The target is a DUF3846 domain-containing protein from a Saprospiraceae bacterium.

Target sequence: MKIRINGNSLRIRLSQTEIKTLVHQGEISSVCQFINDRLVYTLKQGDYPQLTADFIQGVITVYIPQSHVQHWDKNETIGFDGKDTSGLYILVEKDFQCLKPRQHEDESDLYTNPQSTVSSHD

Starting minibinder sequence: MILSEKEAKKAVKRMVKNSPILKKYKVKKIEATKLKDGVFKVKLTNKNGKEDEYYLLYSEDPDFIPPPEYISPEGQFFLINGIRFYLTKIQ

The predicted pose of the binder on its target:
Amino acid sequence: MKIRINGNSLRIRLSQTEIKTLVHQGEISSVCQFINDRLVYTLKQGDYPQLTADFIQGVITVYIPQSHVQHWDKNETIGFDGKDTSGLYILVEKDFQCLKPRQHEDESDLYTNPQSTVSSHD
Amino acid sequence: MILSEKEAKKAVKRMVKNSPILKKYKVKKIEATKLKDGVFKVKLTNKNGKEDEYYLLYSEDPDFIPPPEYISPEGQFFLINGIRFYLTKIQ
Repeated sequence: MKIRINGNSLRIRLSQTEIKTLVHQGEISSVCQFINDRLVYTLKQGDYPQLTADFIQGVITVYIPQSHVQHWDKNETIGFDGKDTSGLYILVEKDFQCLKPRQHEDESDLYTNPQSTVSSHD
Repeated sequence: MILSEKEAKKAVKRMVKNSPILKKYKVKKIEATKLKDGVFKVKLTNKNGKEDEYYLLYSEDPDFIPPPEYISPEGQFFLINGIRFYLTKIQ
């Protein structure tokens, strides 16, 4: 699970397996091990009205509404964002590297406008 | 890159077909009006005649995030033909 912090902005990217874990088990965690301590970052679904995050005792927890996560492993929505009351921008999204089934096939799924490929004309 | 209103409408049509959130709306009609380069106003009309308006933003930049004036509590991102779209409801 990838985490990016850029000022007051938090971006989390999940692989296909990590998204399935979140959808079916309700949470997914990763650990960054430092010499003296560890940083844990967790995505947790539940009955939350919106995206929020906290940081308590070395654990970053991002709370994501279960309505966002329901069937997310199988749909075309790639991500969700919001700004919490602290002004923290939160972005949670699919990692494209893990959502592509074969890496040497750069022509992937959906094309629109006149530059579309053969995958779908309409 | 610059999308036409027709291309924006086609992208929204796919979003409506494939997003569980948008499927619940039961969309009957989609209208797209270009506000400026990279920004469309989208009107969705449901089967009961209810109309709601959205901003649609797009970028080829995979790191694109919307400017603050477009961020709502619940924005949705889509990837369609290598283009990153952001759809958010106007209040």

All structures and binding effects described here are computed predictions, not measurements.

What are Asn18→Asp, Asp63→Tyr and Gly82→Asn together likely to do to binding? In the starting binder, helix residue Asn18 hydrogen-bonds to target Glu76, loop residue Asp63 forms a salt bridge with target Arg11, and loop residue Gly82 has no stable contact.

Prediction: Likely nothing, so the starting design remains the current lead. Asp18 hydrogen-bonds to target Thr77 and the Glu76 backbone, but brings its negative charge close to that glutamate. Tyr63 loses the salt bridge, while Asn82 meets target Pro114. Gains and losses may cancel.

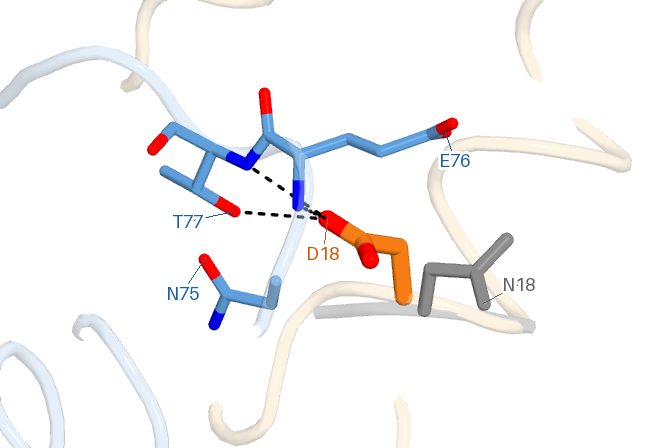
Asn18→Asp, with the old binder overlaid on the new pose, shows the old side chain in gray, the new one in orange and target Asn75, Glu76 and Thr77 in blue. Here and below, any dashes link polar atoms that lie close in one sampled model; some don't hold up in repeat predictions, and the text doesn't count them.

How would you summarise the binding consequence of Asn81→Asp, at a binder loop position with no lasting target contact?

Prediction: Reduced binding, and the change is dropped. The mutant cannot be placed reliably on the target, so contacts offer no explanation.

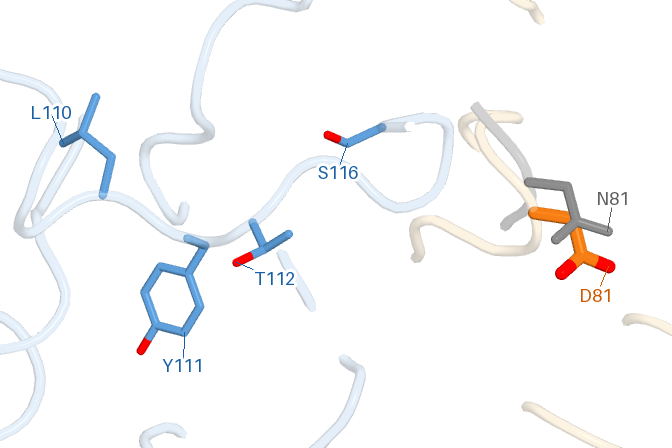
Asn81→Asp is shown with target Leu110, Tyr111, Thr112 and Ser116.

What, if anything, would you expect Glu7→Gln to do to binding strength? Glu7, in the binder's first helix, has no regular partner on the target.

Prediction: Probably nothing, and the current lead stands. Gln7 finds no partner either, suggesting that this charge matters little to the interface.

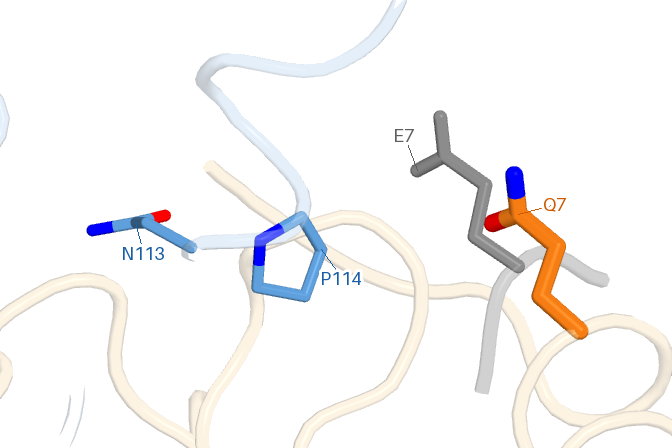
Glu7→Gln is shown with target Asn113 and Pro114.

Is a mutant with Asp63→Glu and Gln76→Asn predicted to bind more tightly than the current lead? Binder Asp63 pairs with target Arg11, and Gln76, in the binder's fourth strand, rests against target Phe80.

Prediction: No; binding is expected to be far weaker, and the mutant is discarded. No dependable bound arrangement emerges. The shorter Asn76 might lose its reach to target Phe80, but neither change is tested alone.

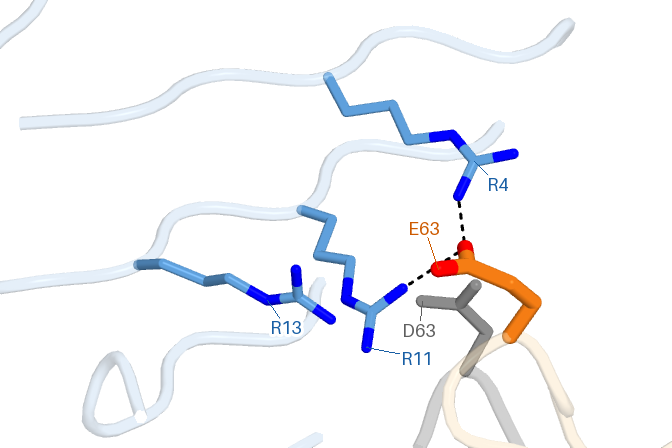
Asp63→Glu is shown with target Arg4, Arg11 and Arg13.

What are Pro20→Ile and Phe78→Tyr likely to do to binding? Pro20, in the binder's second helix, grazes target Asn75, while Phe78, in its fourth strand, lies against target Thr77.

Prediction: Likely diminish it greatly, so neither is kept. The binder's position becomes uncertain. Replacing proline could alter the local backbone, and tyrosine adds a hydroxyl to accommodate, but their effects cannot be separated.

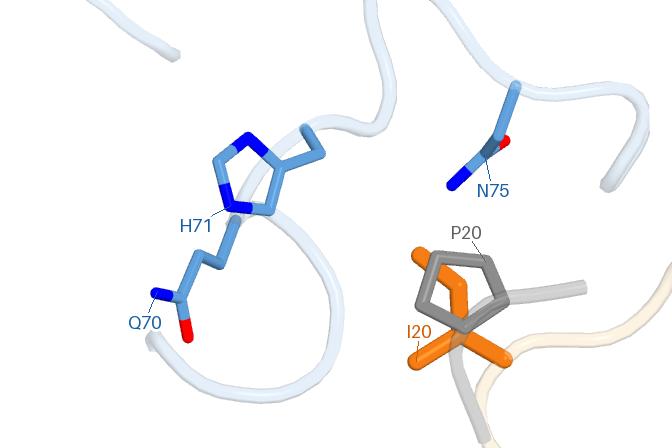
Pro20→Ile is shown with target Gln70, His71 and Asn75.

What is the binding consequence of Lys10→Asn? Lys10 sits in the binder's first helix without consistently touching the target.

Prediction: Essentially unaltered binding, and Lys10 stays. Asn10 also makes no stable contact, which probably explains the indifference.

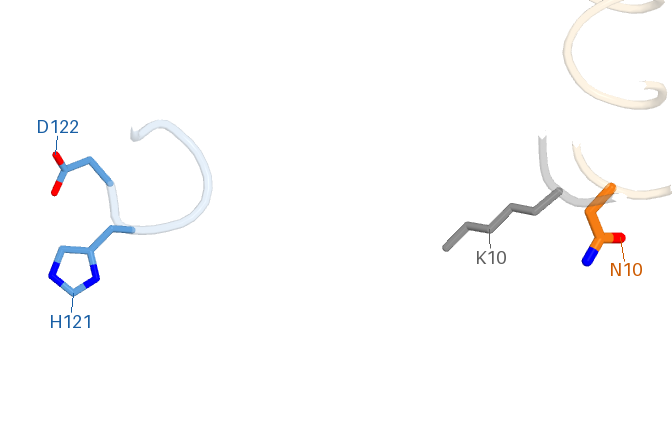
Lys10→Asn is shown with target His121 and Asp122.

What would you expect Asn81→Gln to do to binding strength? It lengthens a binder loop side chain that has no persistent target contact.

Prediction: Probably weaken it, so Asn81 stays. Gln81 gains no steady partner, leaving the loss unexplained by contacts. Since both aspartate and glutamine fare worse, asparagine may help shape this loop.

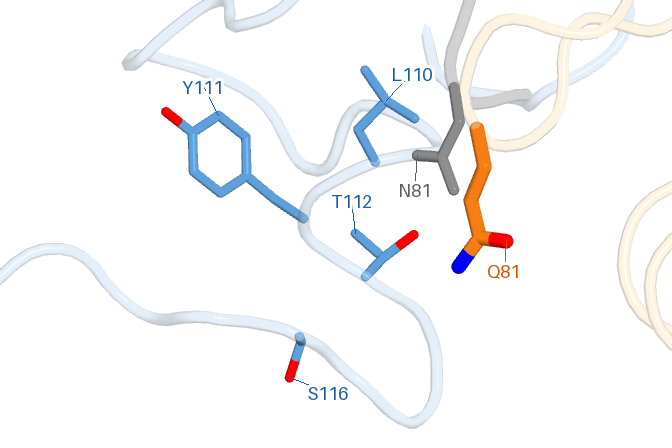
Asn81→Gln is shown with target Leu110, Tyr111, Thr112 and Ser116.

Is the Ile21→Leu mutant expected to bind more tightly than the current lead? Ile21, in the binder's second helix, only brushes target Phe80.

Prediction: Yes, it is predicted to bind more tightly and becomes the current lead. Leu21 settles against Ser67 and His68 in a target helix. Leucine branches farther from the backbone than isoleucine, a shape that apparently fits this surface better.

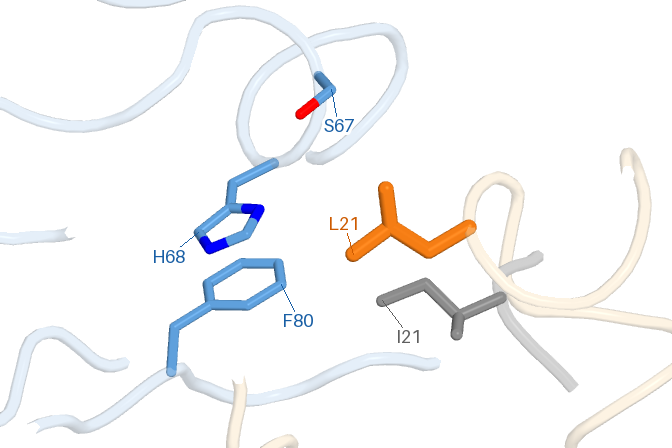
Ile21→Leu is shown with target Ser67, His68 and Phe80.

What are Ser72→Thr and Leu79→Asn likely to do to binding? Binder loop residue Ser72 skims target Asp81 and Gly82, while Leu79, in the fourth strand, nestles against target Ile78, Phe96 and Pro114.

Prediction: Likely enhance it, and both are carried forward. Thr72 keeps the same light contacts. Asn79 retains target Ile78 and Pro114 but loses Phe96, and binder Pro20 no longer rests on target Asn75. These contacts do not explain the gain, and neither change can be credited alone.

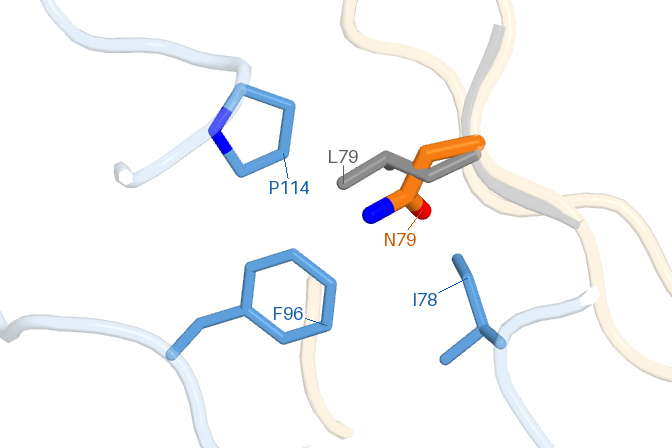
Leu79→Asn is shown with target Ile78, Phe96 and Pro114.

How would you sum up the effect of Pro73→Thr on binding? Pro73, in a binder loop, leans on target Gln50.

Prediction: Enhanced binding, and this mutant becomes the current lead. Thr73 still meets Gln50, and neighbouring Thr72 gains a backbone-to-backbone hydrogen bond with target Lys83. Binder Asn18 loses its hydrogen bond to target Glu76, and binder Ile71 its contact with target Gly82. Removing proline's rigid ring may let the loop extend the pairing between binder and target strands.

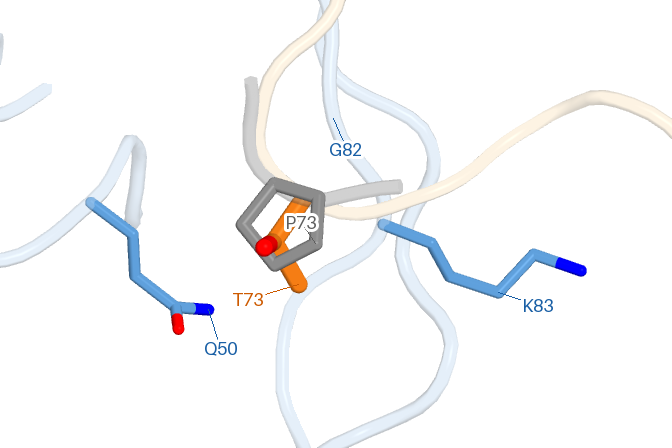
Pro73→Thr is shown with target Gln50, Gly82 and Lys83.

What, if anything, would you expect Ser19→Leu, Asp61→Gln and Phe78→Tyr to do to binding? Binder loop residues Ser19 and Asp61 lightly touch target Thr77 and Gln115 respectively, and binder Phe78 lies against Thr77.

Prediction: Probably nothing, so none is adopted. Leu19 now covers target Thr77, Gln61 has no stable contact, and Tyr78 hydrogen-bonds to target Glu76. That glutamate loses its salt bridge with binder Arg14 and its packing with binder Asn18, so it may simply be trading partners.

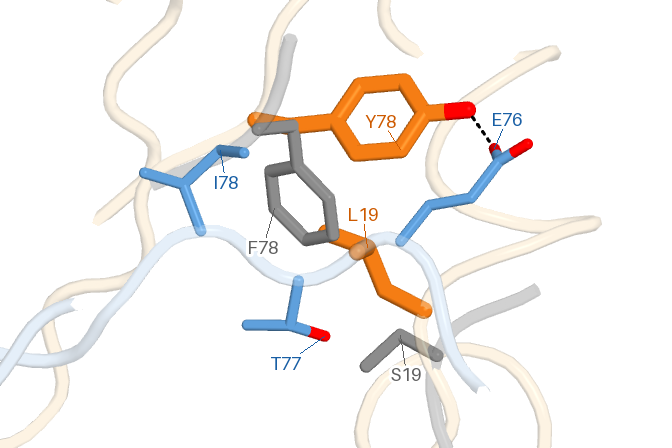
Phe78→Tyr and Ser19→Leu are shown with target Glu76, Thr77 and Ile78.

Is a mutant with the binder loop changes Glu60→Arg, Asp63→Pro and Pro66→Asn predicted to bind more tightly than the current lead? The backbone of Glu60 hydrogen-bonds to target Gln115, Asp63 now forms a salt bridge with target Arg13, and Pro66 grazes target Asp81 and Tyr89.

Prediction: No; computed binding is far weaker, and all three are dropped. No reliable complex emerges. Removing two acids and adding a positive charge plausibly suits the target's arginines poorly, and the proline changes may also reshape the loop.

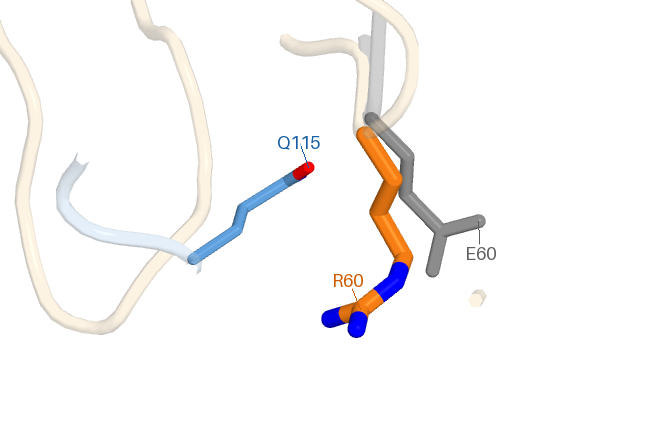
Glu60→Arg is shown with target Gln115.

What is Arg84→Leu likely to do to binding? Arg84, in the binder's fifth strand, forms a salt bridge with target Glu93.

Prediction: Likely diminish it, so Arg84 stays. Leu84 makes only glancing contact with target Ile78, which probably cannot make up for the lost charge pair.

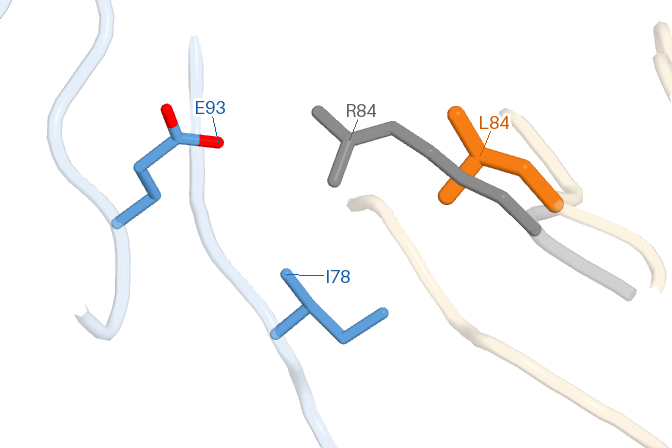
Arg84→Leu is shown with target Ile78 and Glu93.

What is the binding consequence of combining Asp63→Glu, Glu74→Ser and Phe77→Val? Binder Asp63 pairs with target Arg13. In the fourth strand, Glu74 brushes target Asp81, while Phe77 makes backbone hydrogen bonds with target Ile78 and Gly79 and lies against them, Asp81 and Leu91.

Prediction: Enhanced binding, and all three enter the current lead. Glu63 bridges both target Arg11 and Arg13, and Ser74 skims target Asp81 and Gly82. Val77 keeps the backbone bonds but exchanges target Asp81 and Leu91 for Phe80. Binder Asn18 regains its hydrogen bond to target Glu76, while binder Tyr86 loses one to target Asp81. Glutamate's longer reach may help, though no change is isolated. Its acceptance here casts suspicion on Gln76→Asn in the earlier pairing.

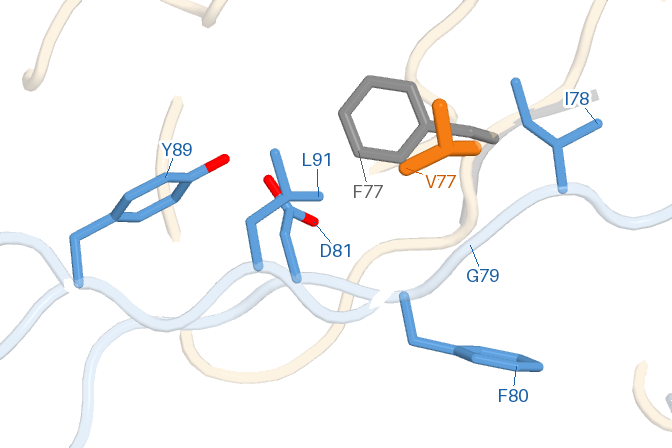
Phe77→Val is shown with target Ile78, Gly79, Phe80, Asp81, Tyr89 and Leu91.

What would you expect Phe78→Val and Tyr86→Gln to do to binding strength? Binder Phe78 rests on target Thr77, and Tyr86, in the fifth strand, on target Asp81.

Prediction: Probably weaken it greatly, and neither is kept. Val78 still touches Thr77, Gln86 hydrogen-bonds to Asp81, and binder Asn18 adds hydrogen bonds to target Glu76 and Thr77. However, binder Leu21 loses target His68, and binder Val77 loses target Phe80. Removing both aromatic rings may loosen packing in a way that hydrogen bonds cannot repay.

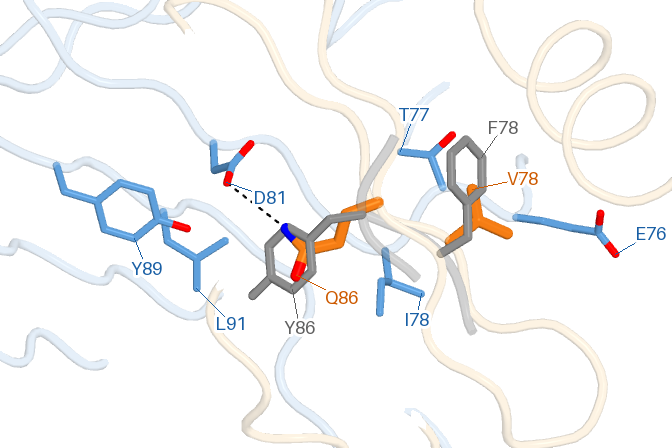
Phe78→Val and Tyr86→Gln are shown with target residues including Thr77 and Asp81.

Is the Glu60→Gln mutant expected to bind more tightly than the current lead? Binder loop residue Glu60 hydrogen-bonds through its backbone to target Gln115.

Prediction: No, modelled binding is essentially unchanged, and Glu60 stays. Gln60 makes the same backbone bond, which presumably needs no side-chain charge.

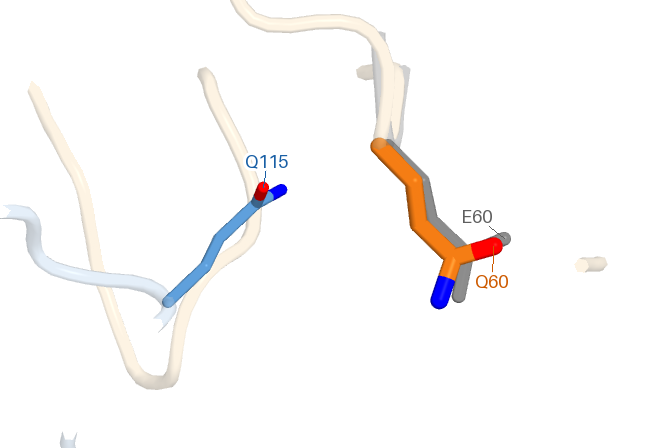
Glu60→Gln is shown with target Gln115.

What is Asn79→Ile likely to do to binding? Asn79, in the binder's fourth strand, sits against target Ile78 and Pro114.

Prediction: Likely nothing, and the current lead stands. Ile79 adds contact with target Phe96, but binder Val77 loses target Phe80, and binder Arg84 comes near the similarly charged target Arg11. These shifts may offset the extra hydrophobic contact.

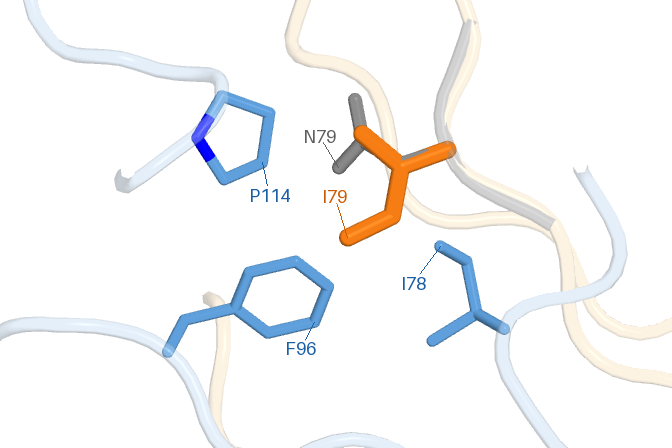
Asn79→Ile is shown with target Ile78, Phe96 and Pro114.

How would you summarise the binding consequence of Leu21→Asn, Glu63→Ile and Phe78→Val? In the binder, Leu21 lies against target Ser67 and His68, Glu63 pairs with target Arg11 and Arg13, and Phe78 rests on target Thr77.

Prediction: Greatly reduced binding, and the mutant is discarded. Asn21 trades its packing for a hydrogen bond to Ser67, Ile63 loses both salt bridges, and Val78 touches target Glu76 and Thr77. Binder Asn18 and Pro20 gain contacts, but binder Gln76 and Val77 both leave target Phe80. Lost charge pairing and packing probably contribute, in unknown shares.

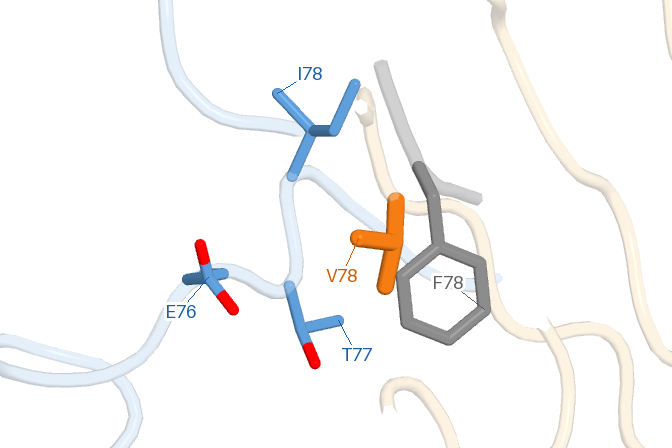
Phe78→Val is shown with target Glu76, Thr77 and Ile78.

The best design overall carries Ile21→Leu, Asp63→Glu, Ser72→Thr, Pro73→Thr, Glu74→Ser, Phe77→Val and Leu79→Asn. It is predicted to bind far better than the starting design, with a confidently modelled interface.

Final sequence: MILSEKEAKKAVKRMVKNSPLLKKYKVKKIEATKLKDGVFKVKLTNKNGKEDEYYLLYSEDPEFIPPPEYITTSGQVFNINGIRFYLTKIQ

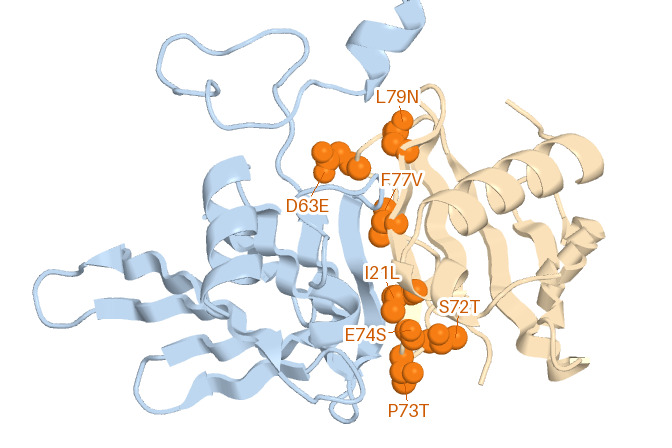
The whole final complex shows the target in pale blue and the binder in pale orange, with side chains that differ from the start as orange spheres.

The predictions favor a binder that pairs backbone to backbone with the target strand from Ile78 to Lys83, here through binder Val77, Gly75 and Thr72. Valine suffices at position 77, and threonine is preferred to proline at 73. Around this pairing they favor complementary charges: binder Glu63 for target Arg11 and Arg13, and binder Arg84 for target Glu93. Binder Arg14 and Asn18 supply a positive charge and a hydrogen bond for target Glu76.

For packing, the favored design sets Leu21 against target Ser67 and His68, Gln76 and Val77 against target Phe80, and Ile65 and Ile71 against target Tyr89. Its aromatic Phe78 and Tyr86 cover target Thr77 and Asp81, while position 79 accepts asparagine or isoleucine.

The predictions argue against swapping binder Asn81 for aspartate or glutamine, or Arg84 for leucine. Less certainly, because the changes come in combinations, they also discourage shortening Gln76, replacing Pro20, making position 21 polar, stripping the acids from the loop around 63, and giving up the aromatic rings at 78 and 86.